Researcher: A long, positively charged arginine shares a helix with a valine and two acidic residues on our target, the putative Se/S carrier protein-like domain-containing protein from Eubacteriales. The binder is a nanobody, numbered sequentially along its chain.

The target sequence is: MKKTVFVFGTLTYTQRGREALRRRGILTKIIRTPVQYRNGSCGYSLLVINRVDESVEILRAMNIPVQGVYPADLE

The starting nanobody is: DVQLVESGGGSVQAGGSLRLSCAASGKIPSGVTMGWFRQAPGKEREGVAAGITGLSPRYYADSVKGRFTVSLDNAENTVYLQMNSLKPEDTALYYCAALKSGYLGSLDPEDYAYWGQGTQVTVSS

Structure prediction before any mutation:
Amino acid sequence: MKKTVFVFGTLTYTQRGREALRRRGILTKIIRTPVQYRNGSCGYSLLVINRVDESVEILRAMNIPVQGVYPADLE
Amino acid sequence: DVQLVESGGGSVQAGGSLRLSCAASGKIPSGVTMGWFRQAPGKEREGVAAGITGLSPRYYADSVKGRFTVSLDNAENTVYLQMNSLKPEDTALYYCAALKSGYLGSLDPEDYAYWGQGTQVTVSS
């Protein structure tokens, strides 16, 4: 089970992403985007603990733009 | 910047198969959308297939579903397109591309920033 960081460009998109996932029973945590995944701008991310593939499909279906999806450096 | 180089194009008869490869010049991080696009003469460039490095989801244009398979080899920094049951309508210049930003798994060429030079696929009847 791979914990994953979903990187967003704004807090608004991050909050919309969390709510879209919450409605489908996927709980996430909003975190500041880790520095190694920032692409020249300040950003916000969701830490997704499981159901990562399903989370991608939900965010895509809701047209919530995601700047990137990266492994979390957690066990 | 990532440089992308396609190979594996060629001429085949209808019903045949080809496998396209796309080699990236640098390490591709996880979470990057890589896609295949094609452009036939007189037509707009269209999305064919896309995948996300490090993740399982794959996306296909309706016209190629069941015939084409995109795969990603993170260890080799290479993206493949297996094309089976080829039709003359698949004749096009095929491009490998990497998404800069936007929707993961996008088949919209406007969401992609890094492009290869293309490899020609010709399917004769």
């Amino acid at each position: 089970m791979k914990k994953t960081v979903f990187v967003f460009g704004t807090l608004t998109y991050t909050q919309r992403g969390r709510e879209a996932l919450r409605r489908r029973g996927i709980l996430t945590k909003i975190i500041r985007t880790p520095v190694q995944y920032r692409n020249g701008s300040c950003g916000y991310s969701l830490l997704v603990i499981n159901r990562v593939d399903e989370s991608v499909e939900i965010l895509r279906a809701m047209n919530i733009p995601v700047q990137g999806v990266y492994p979390a450096d957690l066990e | 910047d990532v440089q992308l180089v396609e190979s594996g194009g060629g001429s085949v008869q209808a019903g045949g198969s080809l496998r396209l490869s796309c080699a990236a010049s640098g390490k591709i991080p996880s979470g990057v959308t890589m896609g295949w696009f094609r452009q036939a003469p007189g037509k707009e460039r269209e999305g064919v297939a896309a995948g996300i490095t490090g993740l399982s989801p794959r996306y296909y244009a309706d016209s190629v579903k069941g015939r084409f398979t995109v795969s990603l080899d993170n260890a080799e920094n290479t993206v493949y397109l297996q094309m089976n049951s080829l039709k003359p309508e698949d004749t096009a210049l095929y491009y490998c591309a990497a998404l800069k930003s936007g929707y993961l798994g996008s088949l919209d060429p406007e969401d992609y920033a890094y492009w290869g030079q293309g490899t020609q696929v010709t399917v004769s009847s």

Modeller: All structures and binding outcomes here are computed estimates, with no measurement behind them. The starting design has no reliably predicted position on the target.

Researcher: Then Ser101, in the binder's CDR3, has no contacts to assign. What does S101G do?

Modeller: Predicted affinity increases, and this variant becomes the parent, the best design so far. Gly101 only grazes the target's Val66, too little to explain the gain.

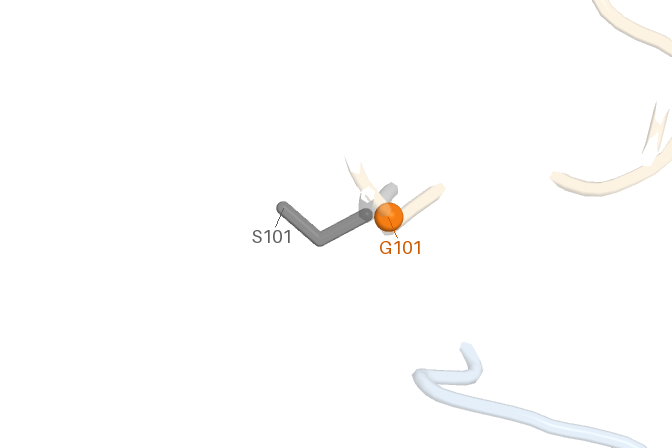
The S101G change, with no target residue near enough to draw; close-ups show old side chains in gray, new ones in orange and target residues in blue. Only one of the repeated predictions is pictured each time, with dashes for its possible hydrogen bonds; some don't hold up in repeat predictions, and the text doesn't count them.

Researcher: What about P57F+L104F? In CDR2, Pro57 rests on the target's Asp53. In CDR3, Leu104 lies against the target's Val56, Val66 and Val69, and its backbone hydrogen-bonds to Arg60.

Modeller: The pair is predicted to be severely damaging, leaving no dependable pose. A rigid ring may not fit among valines that accommodate leucine, though either change could be responsible.

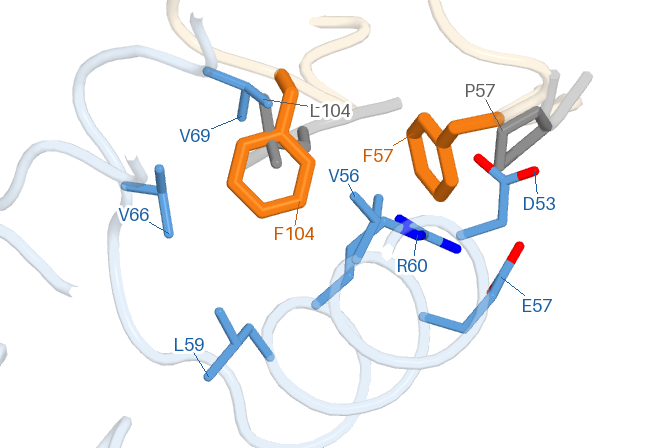
P57F+L104F, with target residues including Asp53, Val56, Arg60, Val66 and Val69.

Researcher: And Y59F+Y103D? The binder's Tyr59 hydrogen-bonds to the target's Glu57 and leans on it and Arg60, while Tyr103 covers the target's Asn63 and Pro65.

Modeller: Predicted affinity is far lower, and the placement becomes uncertain. Phenylalanine lacks the hydroxyl that can bond to glutamate, and aspartate replaces a broad ring with a small charged group. Either could be costly.

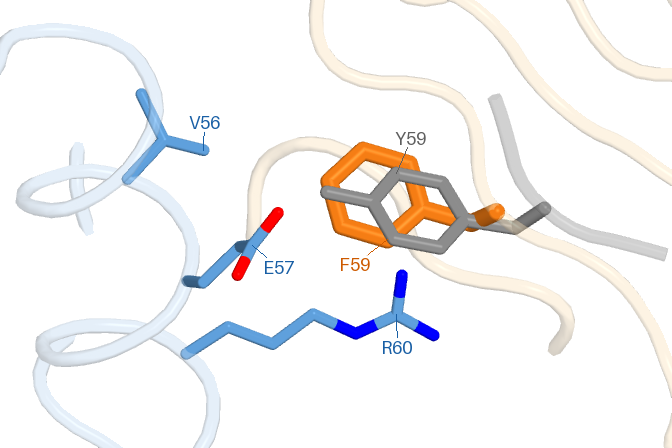
Y59F beside the target's Val56, Glu57 and Arg60.

Researcher: How does G102Y+L104Y fare? The binder's Gly102 forms a backbone-to-backbone hydrogen bond with the target's Val66, and Leu104 sits among the valines.

Modeller: It is strongly disfavored by the calculation, with no trustworthy arrangement of the complex. Two large rings may crowd a stretch of CDR3 that approaches the target closely.

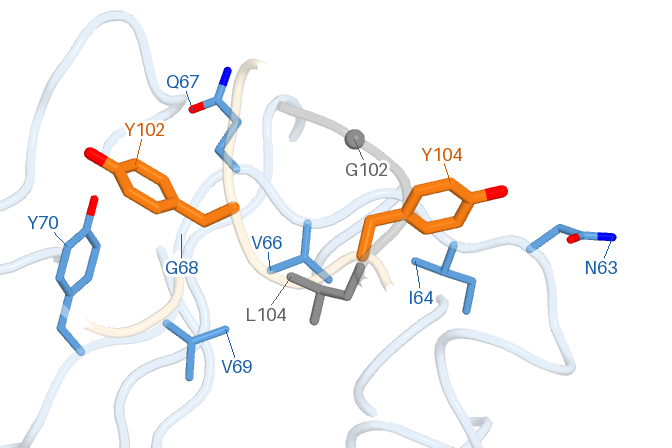
G102Y+L104Y laid onto the parent's pose, near target residues including Asn63, Val66 and Val69.

Researcher: What of Y59H+G102D, where the binder's Tyr59 bonds to the target's Glu57 and Gly102 to the Val66 backbone?

Modeller: This variant is predicted to bind much more weakly and finds no clear pose. Histidine has a shorter reach than tyrosine, and aspartate would put charge beside a largely nonpolar surface, but their effects cannot be separated.

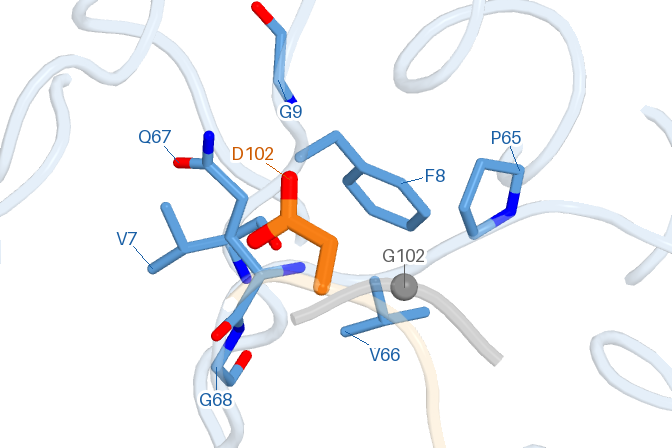
G102D laid onto the parent's pose, near target residues including Phe8, Pro65 and Val66.

Researcher: Consider S30G+V32P+Y103R. In CDR1, Ser30 skims the target's Val69 and Pro71, and Val32 has no consistent contact. Tyr103 lies on the target's Asn63 and Pro65.

Modeller: The combination is predicted to be advantageous and becomes the parent. Pro32 settles along the target from Val66 to Val69, while Gly30 touches only lightly. Arg103 lies against the target's Arg60 and bonds to its backbone, despite their like charges. The binder's Leu55 gains contact with Val52 and Leu104 with Phe6, though Ser56 loses a bond to Asp53. The broader packing plausibly helps, but no single change can be credited.

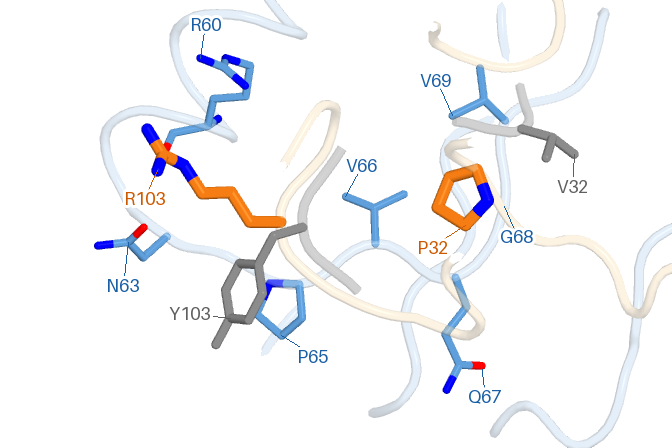
V32P+Y103R, with the target's Arg60, Asn63 and Pro65 through Val69.

Researcher: From there, what does P32V+G54N+S56E do? The binder's Pro32 lines that target strand, Gly54 has no regular partner, and Ser56 brushes the target's Asp53.

Modeller: Predicted affinity decreases. The binder's Asn54 and Gly31 gain bonds to the target's Val69 backbone, but Val32 only grazes Gln67, and Glu56 brings negative charge near Asp53. Lost packing and repulsion may outweigh the new bonds.

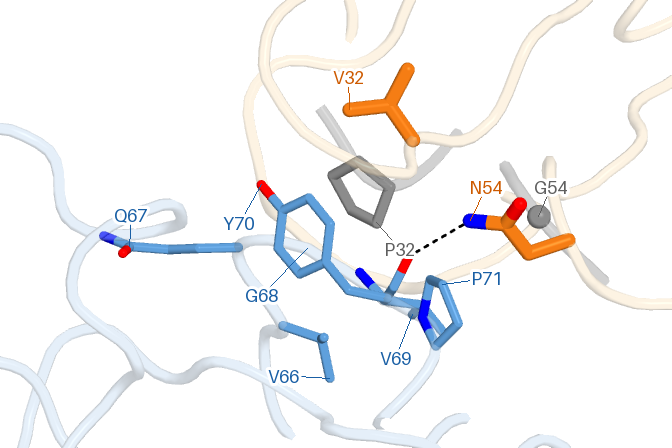
P32V+G54N beside the target's Val66 through Pro71.

Researcher: And I52W+P57Y? The binder's Ile52 presses on the target's Val56, and Pro57 on Asp53.

Modeller: These changes are heavily disfavored by the calculation, and no convincing pose emerges. Both add considerable bulk, perhaps more than fits between CDR2 and the target helix.

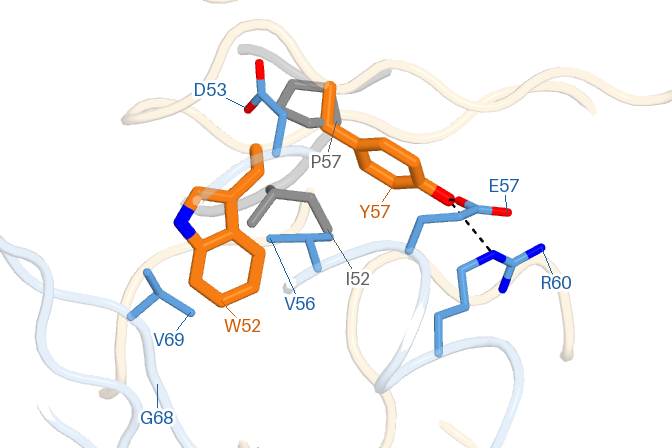
I52W+P57Y, with target residues including Asp53, Val56, Glu57 and Arg60.

Researcher: What happens with P32V+R103S? The binder's Pro32 follows the target from Val66 to Val69, and Arg103 lies on Arg60 and bonds to its backbone.

Modeller: Predicted affinity falls sharply, and the binder's position is unresolved. Giving up proline's packing and arginine's reach together may loosen both CDR1 and CDR3.

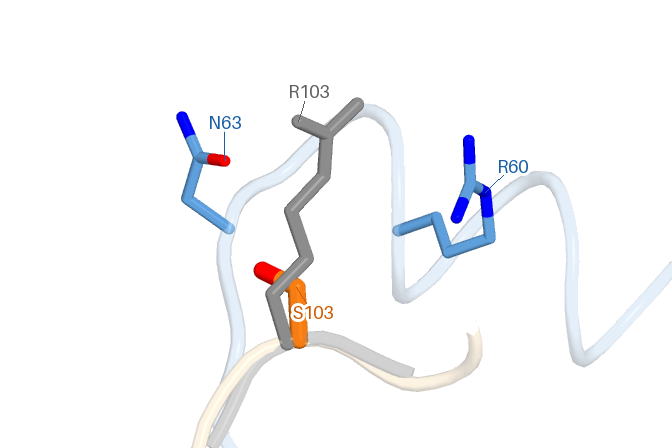
R103S near the target's Arg60 and Asn63.

Researcher: What about I28T alone? Ile28, in CDR1, makes no lasting contact with the target.

Modeller: It is predicted to be tolerated, with about the same affinity, and is not carried forward. Thr28 hydrogen-bonds to the target's Asn39. An exposed bond at the rim may gain little over bonding to water.

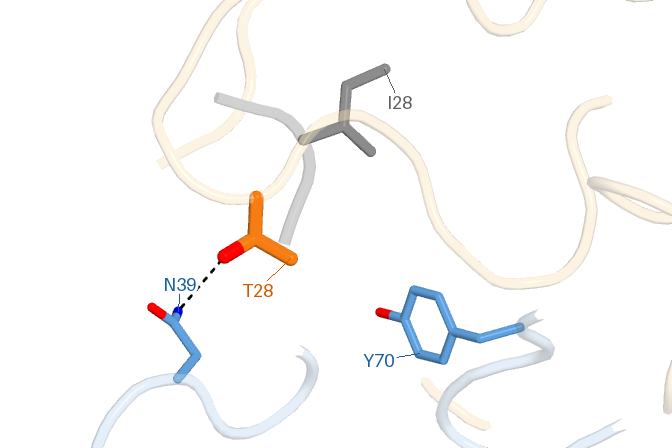
I28T near the target's Asn39 and Tyr70.

Researcher: How about G30S+P57N+R103P? The binder's Gly30 lightly touches the target's Asn39, Gln67, Gly68 and Tyr70, Pro57 rests on Asp53, and Arg103 engages Arg60.

Modeller: Predicted affinity is essentially unchanged, so the parent stays. Ser30 keeps the same faint contacts. Asn57 fits against the target's Asp53 and Val56 and bonds to Glu57, while Pro103 merely skims Asn63 through Pro65. Gains and losses may cancel, and arginine at 103 appears replaceable.

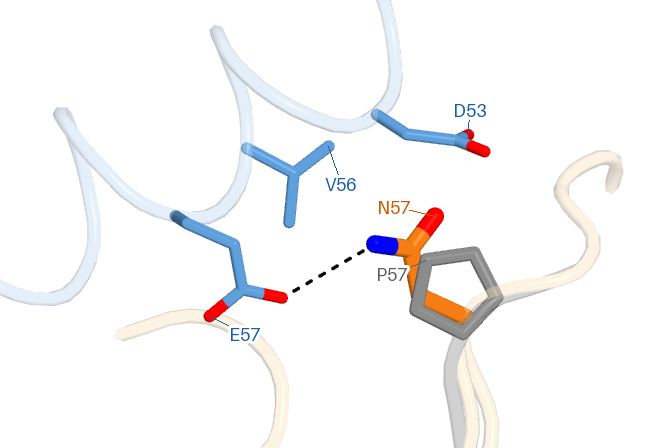
P57N beside the target's Asp53, Val56 and Glu57.

Researcher: And R103S+L104M? The binder's Arg103 and Leu104 both bond to the target's Arg60, and Leu104 nestles against it, Phe6, Val56 and Val66.

Modeller: The pair is predicted to be very damaging, with no credible pose. Methionine is hydrophobic too, but may fill this spot less well than branched leucine. Serine at 103 also appeared in another large predicted loss, so the cause is ambiguous.

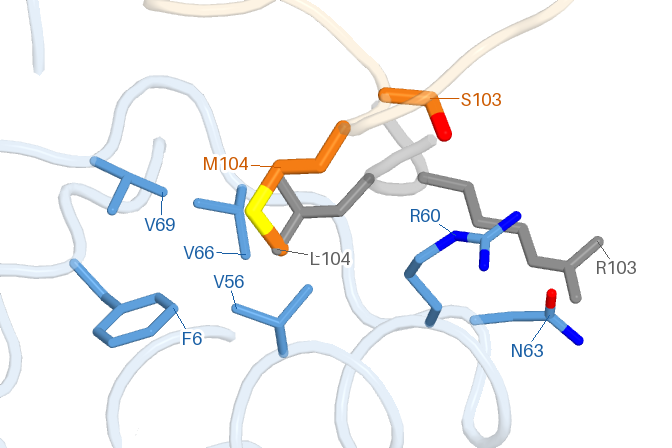
R103S+L104M, with target residues including Phe6, Val56, Arg60 and Val66.

Researcher: What does I52Y+G102V give? The binder's Ile52 meets the target's Val56, and Gly102 pairs with the Val66 backbone.

Modeller: Predicted affinity is much lower, and the docking is uncertain. Tyrosine may crowd the helix, or branched valine may hinder a backbone shape that glycine adopts easily.

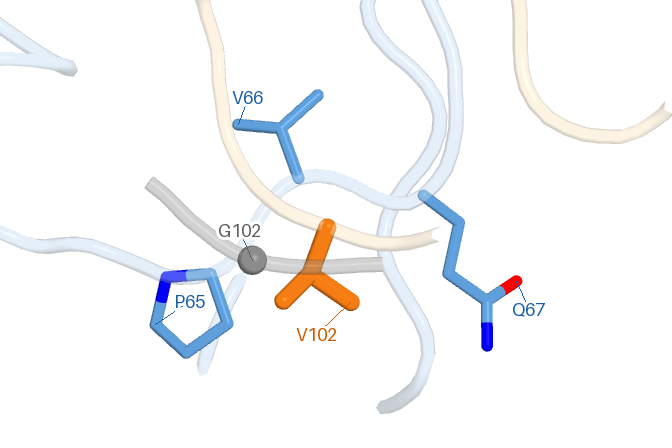
G102V beside the target's Pro65, Val66 and Gln67.

Researcher: Take L55M+Y59F. The binder's Leu55 lies on the target's Val52 and Val69, and Tyr59 bonds to Glu57 while resting on it and Arg60.

Modeller: It is predicted to bind far more weakly. Met55 keeps both valines and adds Val56, and Phe59 retains its packing but loses the Glu57 bond. The binder's Ser56 regains its bond to Asp53, while Pro32 slips off Gln67. The missing hydroxyl is a natural suspect, although methionine may contribute.

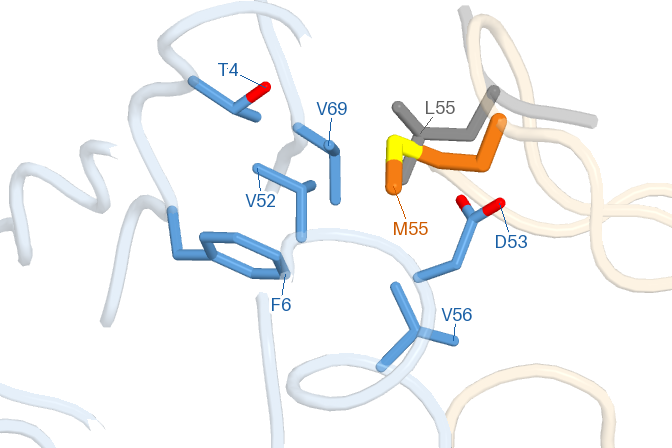
L55M among target residues including Phe6, Val52, Val56 and Val69.

Researcher: And P57H+G102F, replacing the binder's proline on the target's Asp53 and the glycine bonded to Val66?

Modeller: This is disfavored by the calculation. His57 bonds to the Asp53 backbone and touches Val56. Phe102 lies on the target's Pro65, but the Val66 bond disappears, as do the binder's Arg103 bond to Arg60 and Leu104 contact with Phe6. That suggests a displaced CDR3.

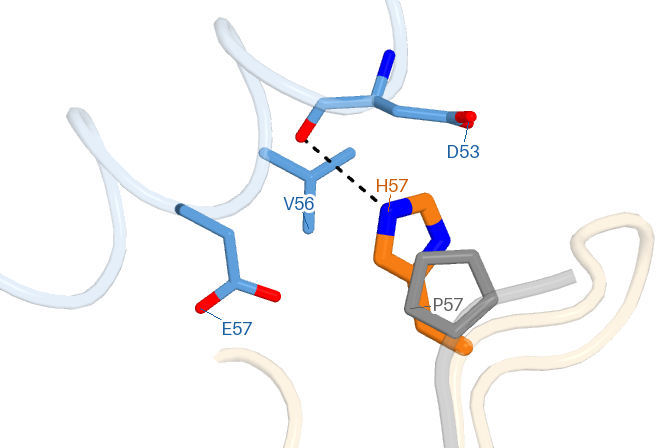
P57H beside the target's Asp53, Val56 and Glu57.

Researcher: What about G31M+G101Y? The binder's Gly31 just reaches the target's Gln67, and Gly101 grazes Val66 and Gln67.

Modeller: The variant is predicted to bind more tightly and becomes the parent. Met31 pairs with the target's Val69 backbone and covers Val69 through Pro71, while Tyr101 spreads over Pro65 through Gln67. The binder's Ser56 gains bonds to Asp53 and Arg103 to Asn63, though Pro32 loses Gln67 and Leu55 loses Val69. Either larger side chain may help by covering previously unused surface.

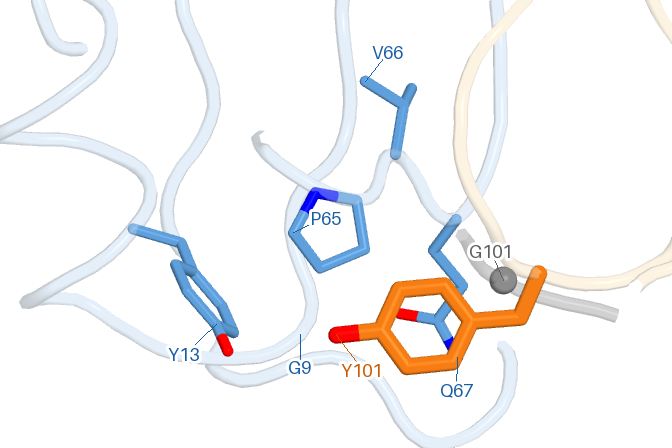
G101Y with the target's Gly9, Tyr13, Pro65, Val66 and Gln67.

Researcher: How does P57I+R103N compare? The binder's Pro57 now touches the target's Asp53 and Val56, and Arg103 bonds to Asn63 and the Arg60 backbone.

Modeller: Predicted affinity is lower. Ile57 sits against the acidic Asp53 and Glu57, and Asn103 keeps only the Asn63 bond. The binder's Ser56 loses its backbone bond to Asp53, and Tyr101 leaves Pro65. Replacing proline may unsettle CDR2 here, but the changes are not isolated.

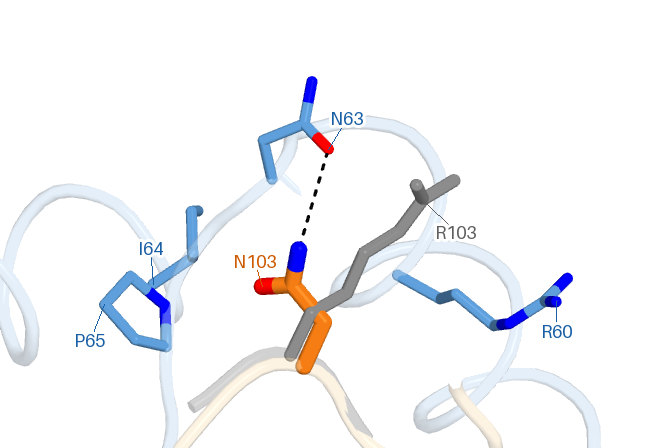
R103N with the target's Arg60, Asn63, Ile64 and Pro65.

Researcher: And S56P+R103G? The binder's Ser56 bonds to the target's Asp53 through both backbone and side chain, and Arg103 spans Arg60 and Asn63.

Modeller: Predicted affinity decreases steeply. Pro56 touches Asp53 but has neither an amide hydrogen nor a hydroxyl to donate, and Gly103 makes no stable contact. The binder's Pro57 also leaves Val56, and Leu104 leaves Val69. Both loops appear to lose grip.

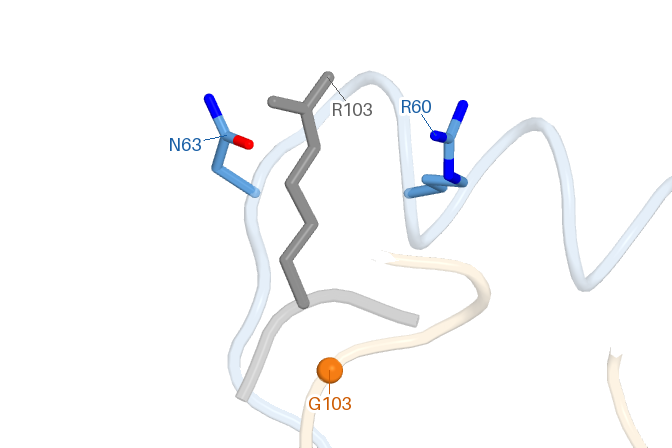
R103G near the target's Arg60 and Asn63.

Researcher: What does P29S+R103N do? The binder's Pro29 skims the target's Tyr70, and Arg103 bonds to Asn63 and the backbone of the like-charged Arg60.

Modeller: It is favored by the calculation and is kept. Ser29 lightly touches the target's Val69 and Tyr70, and Asn103 rests on Asn63. The binder's Pro32 gains Gln67 and Gly68, and Leu55 gains Phe6, while Met31 gives up Val69 and Tyr70. CDR1 may sit better, and charge repulsion may ease. However, R103N was part of a predicted loss alongside P57I, so its own effect is unclear.

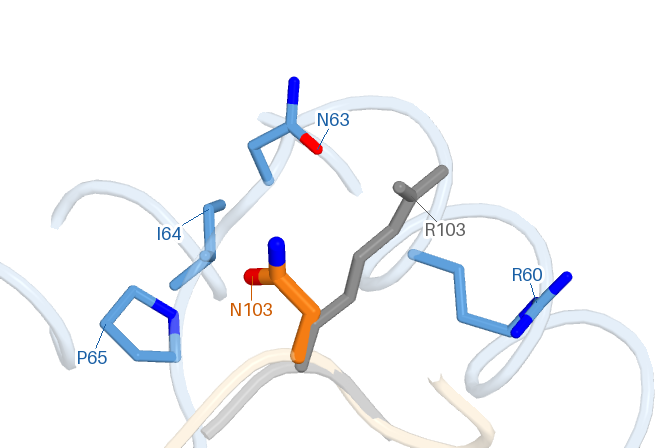
R103N beside the target's Arg60 and Asn63 through Pro65.

Researcher: Which design comes out best overall?

Modeller: That one, carrying P29S+S30G+G31M+V32P+S101Y+Y103N relative to the start. Its predicted affinity is far higher, and its interface is modelled with confidence.

Its sequence is: DVQLVESGGGSVQAGGSLRLSCAASGKISGMPTMGWFRQAPGKEREGVAAGITGLSPRYYADSVKGRFTVSLDNAENTVYLQMNSLKPEDTALYYCAALKYGNLGSLDPEDYAYWGQGTQVTVSS

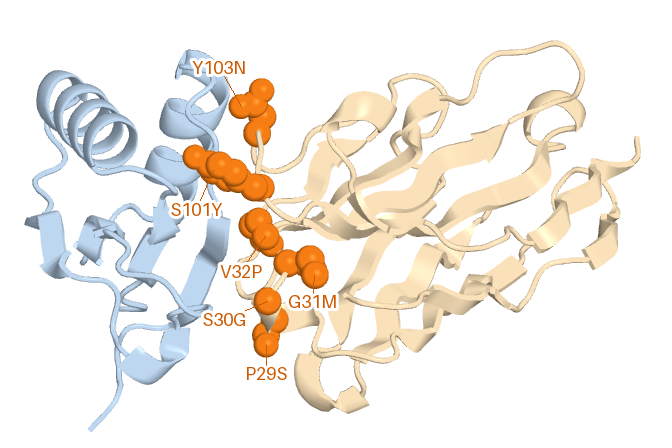
The final complex, with the target in pale blue, the binder in pale orange and side chains that differ from the start as orange spheres.

Researcher: So what does this target want from a binder?

Modeller: The predictions favor aliphatic side chains on its hydrophobic patch: the binder's Leu104 on Phe6, Val56 and Val66, Leu55 on Phe6, Val52 and Val69, and Ile52 on Val56. Around these, they favor Tyr59 bonding to the target's Glu57, Gly102 pairing with the Val66 backbone, and the backbone of Leu104 and Gly105 bonding to Arg60. The binder's Pro32 lies on Gln67 and Gly68, Pro57 on Asp53 and Val56, and Tyr101 on Gly9 and Pro65 through Gln67. Binder positions 28, 30 and 103 allow some variety.

They disfavor variants with aromatic rings at binder positions 52, 57 or 104, methionine for either leucine, a side chain at 102, loss of the Tyr59 hydroxyl, glutamate or proline at 56, or serine, glycine or aspartate at 103. All of these came with other changes, so each is a caution whose individual cost remains unknown.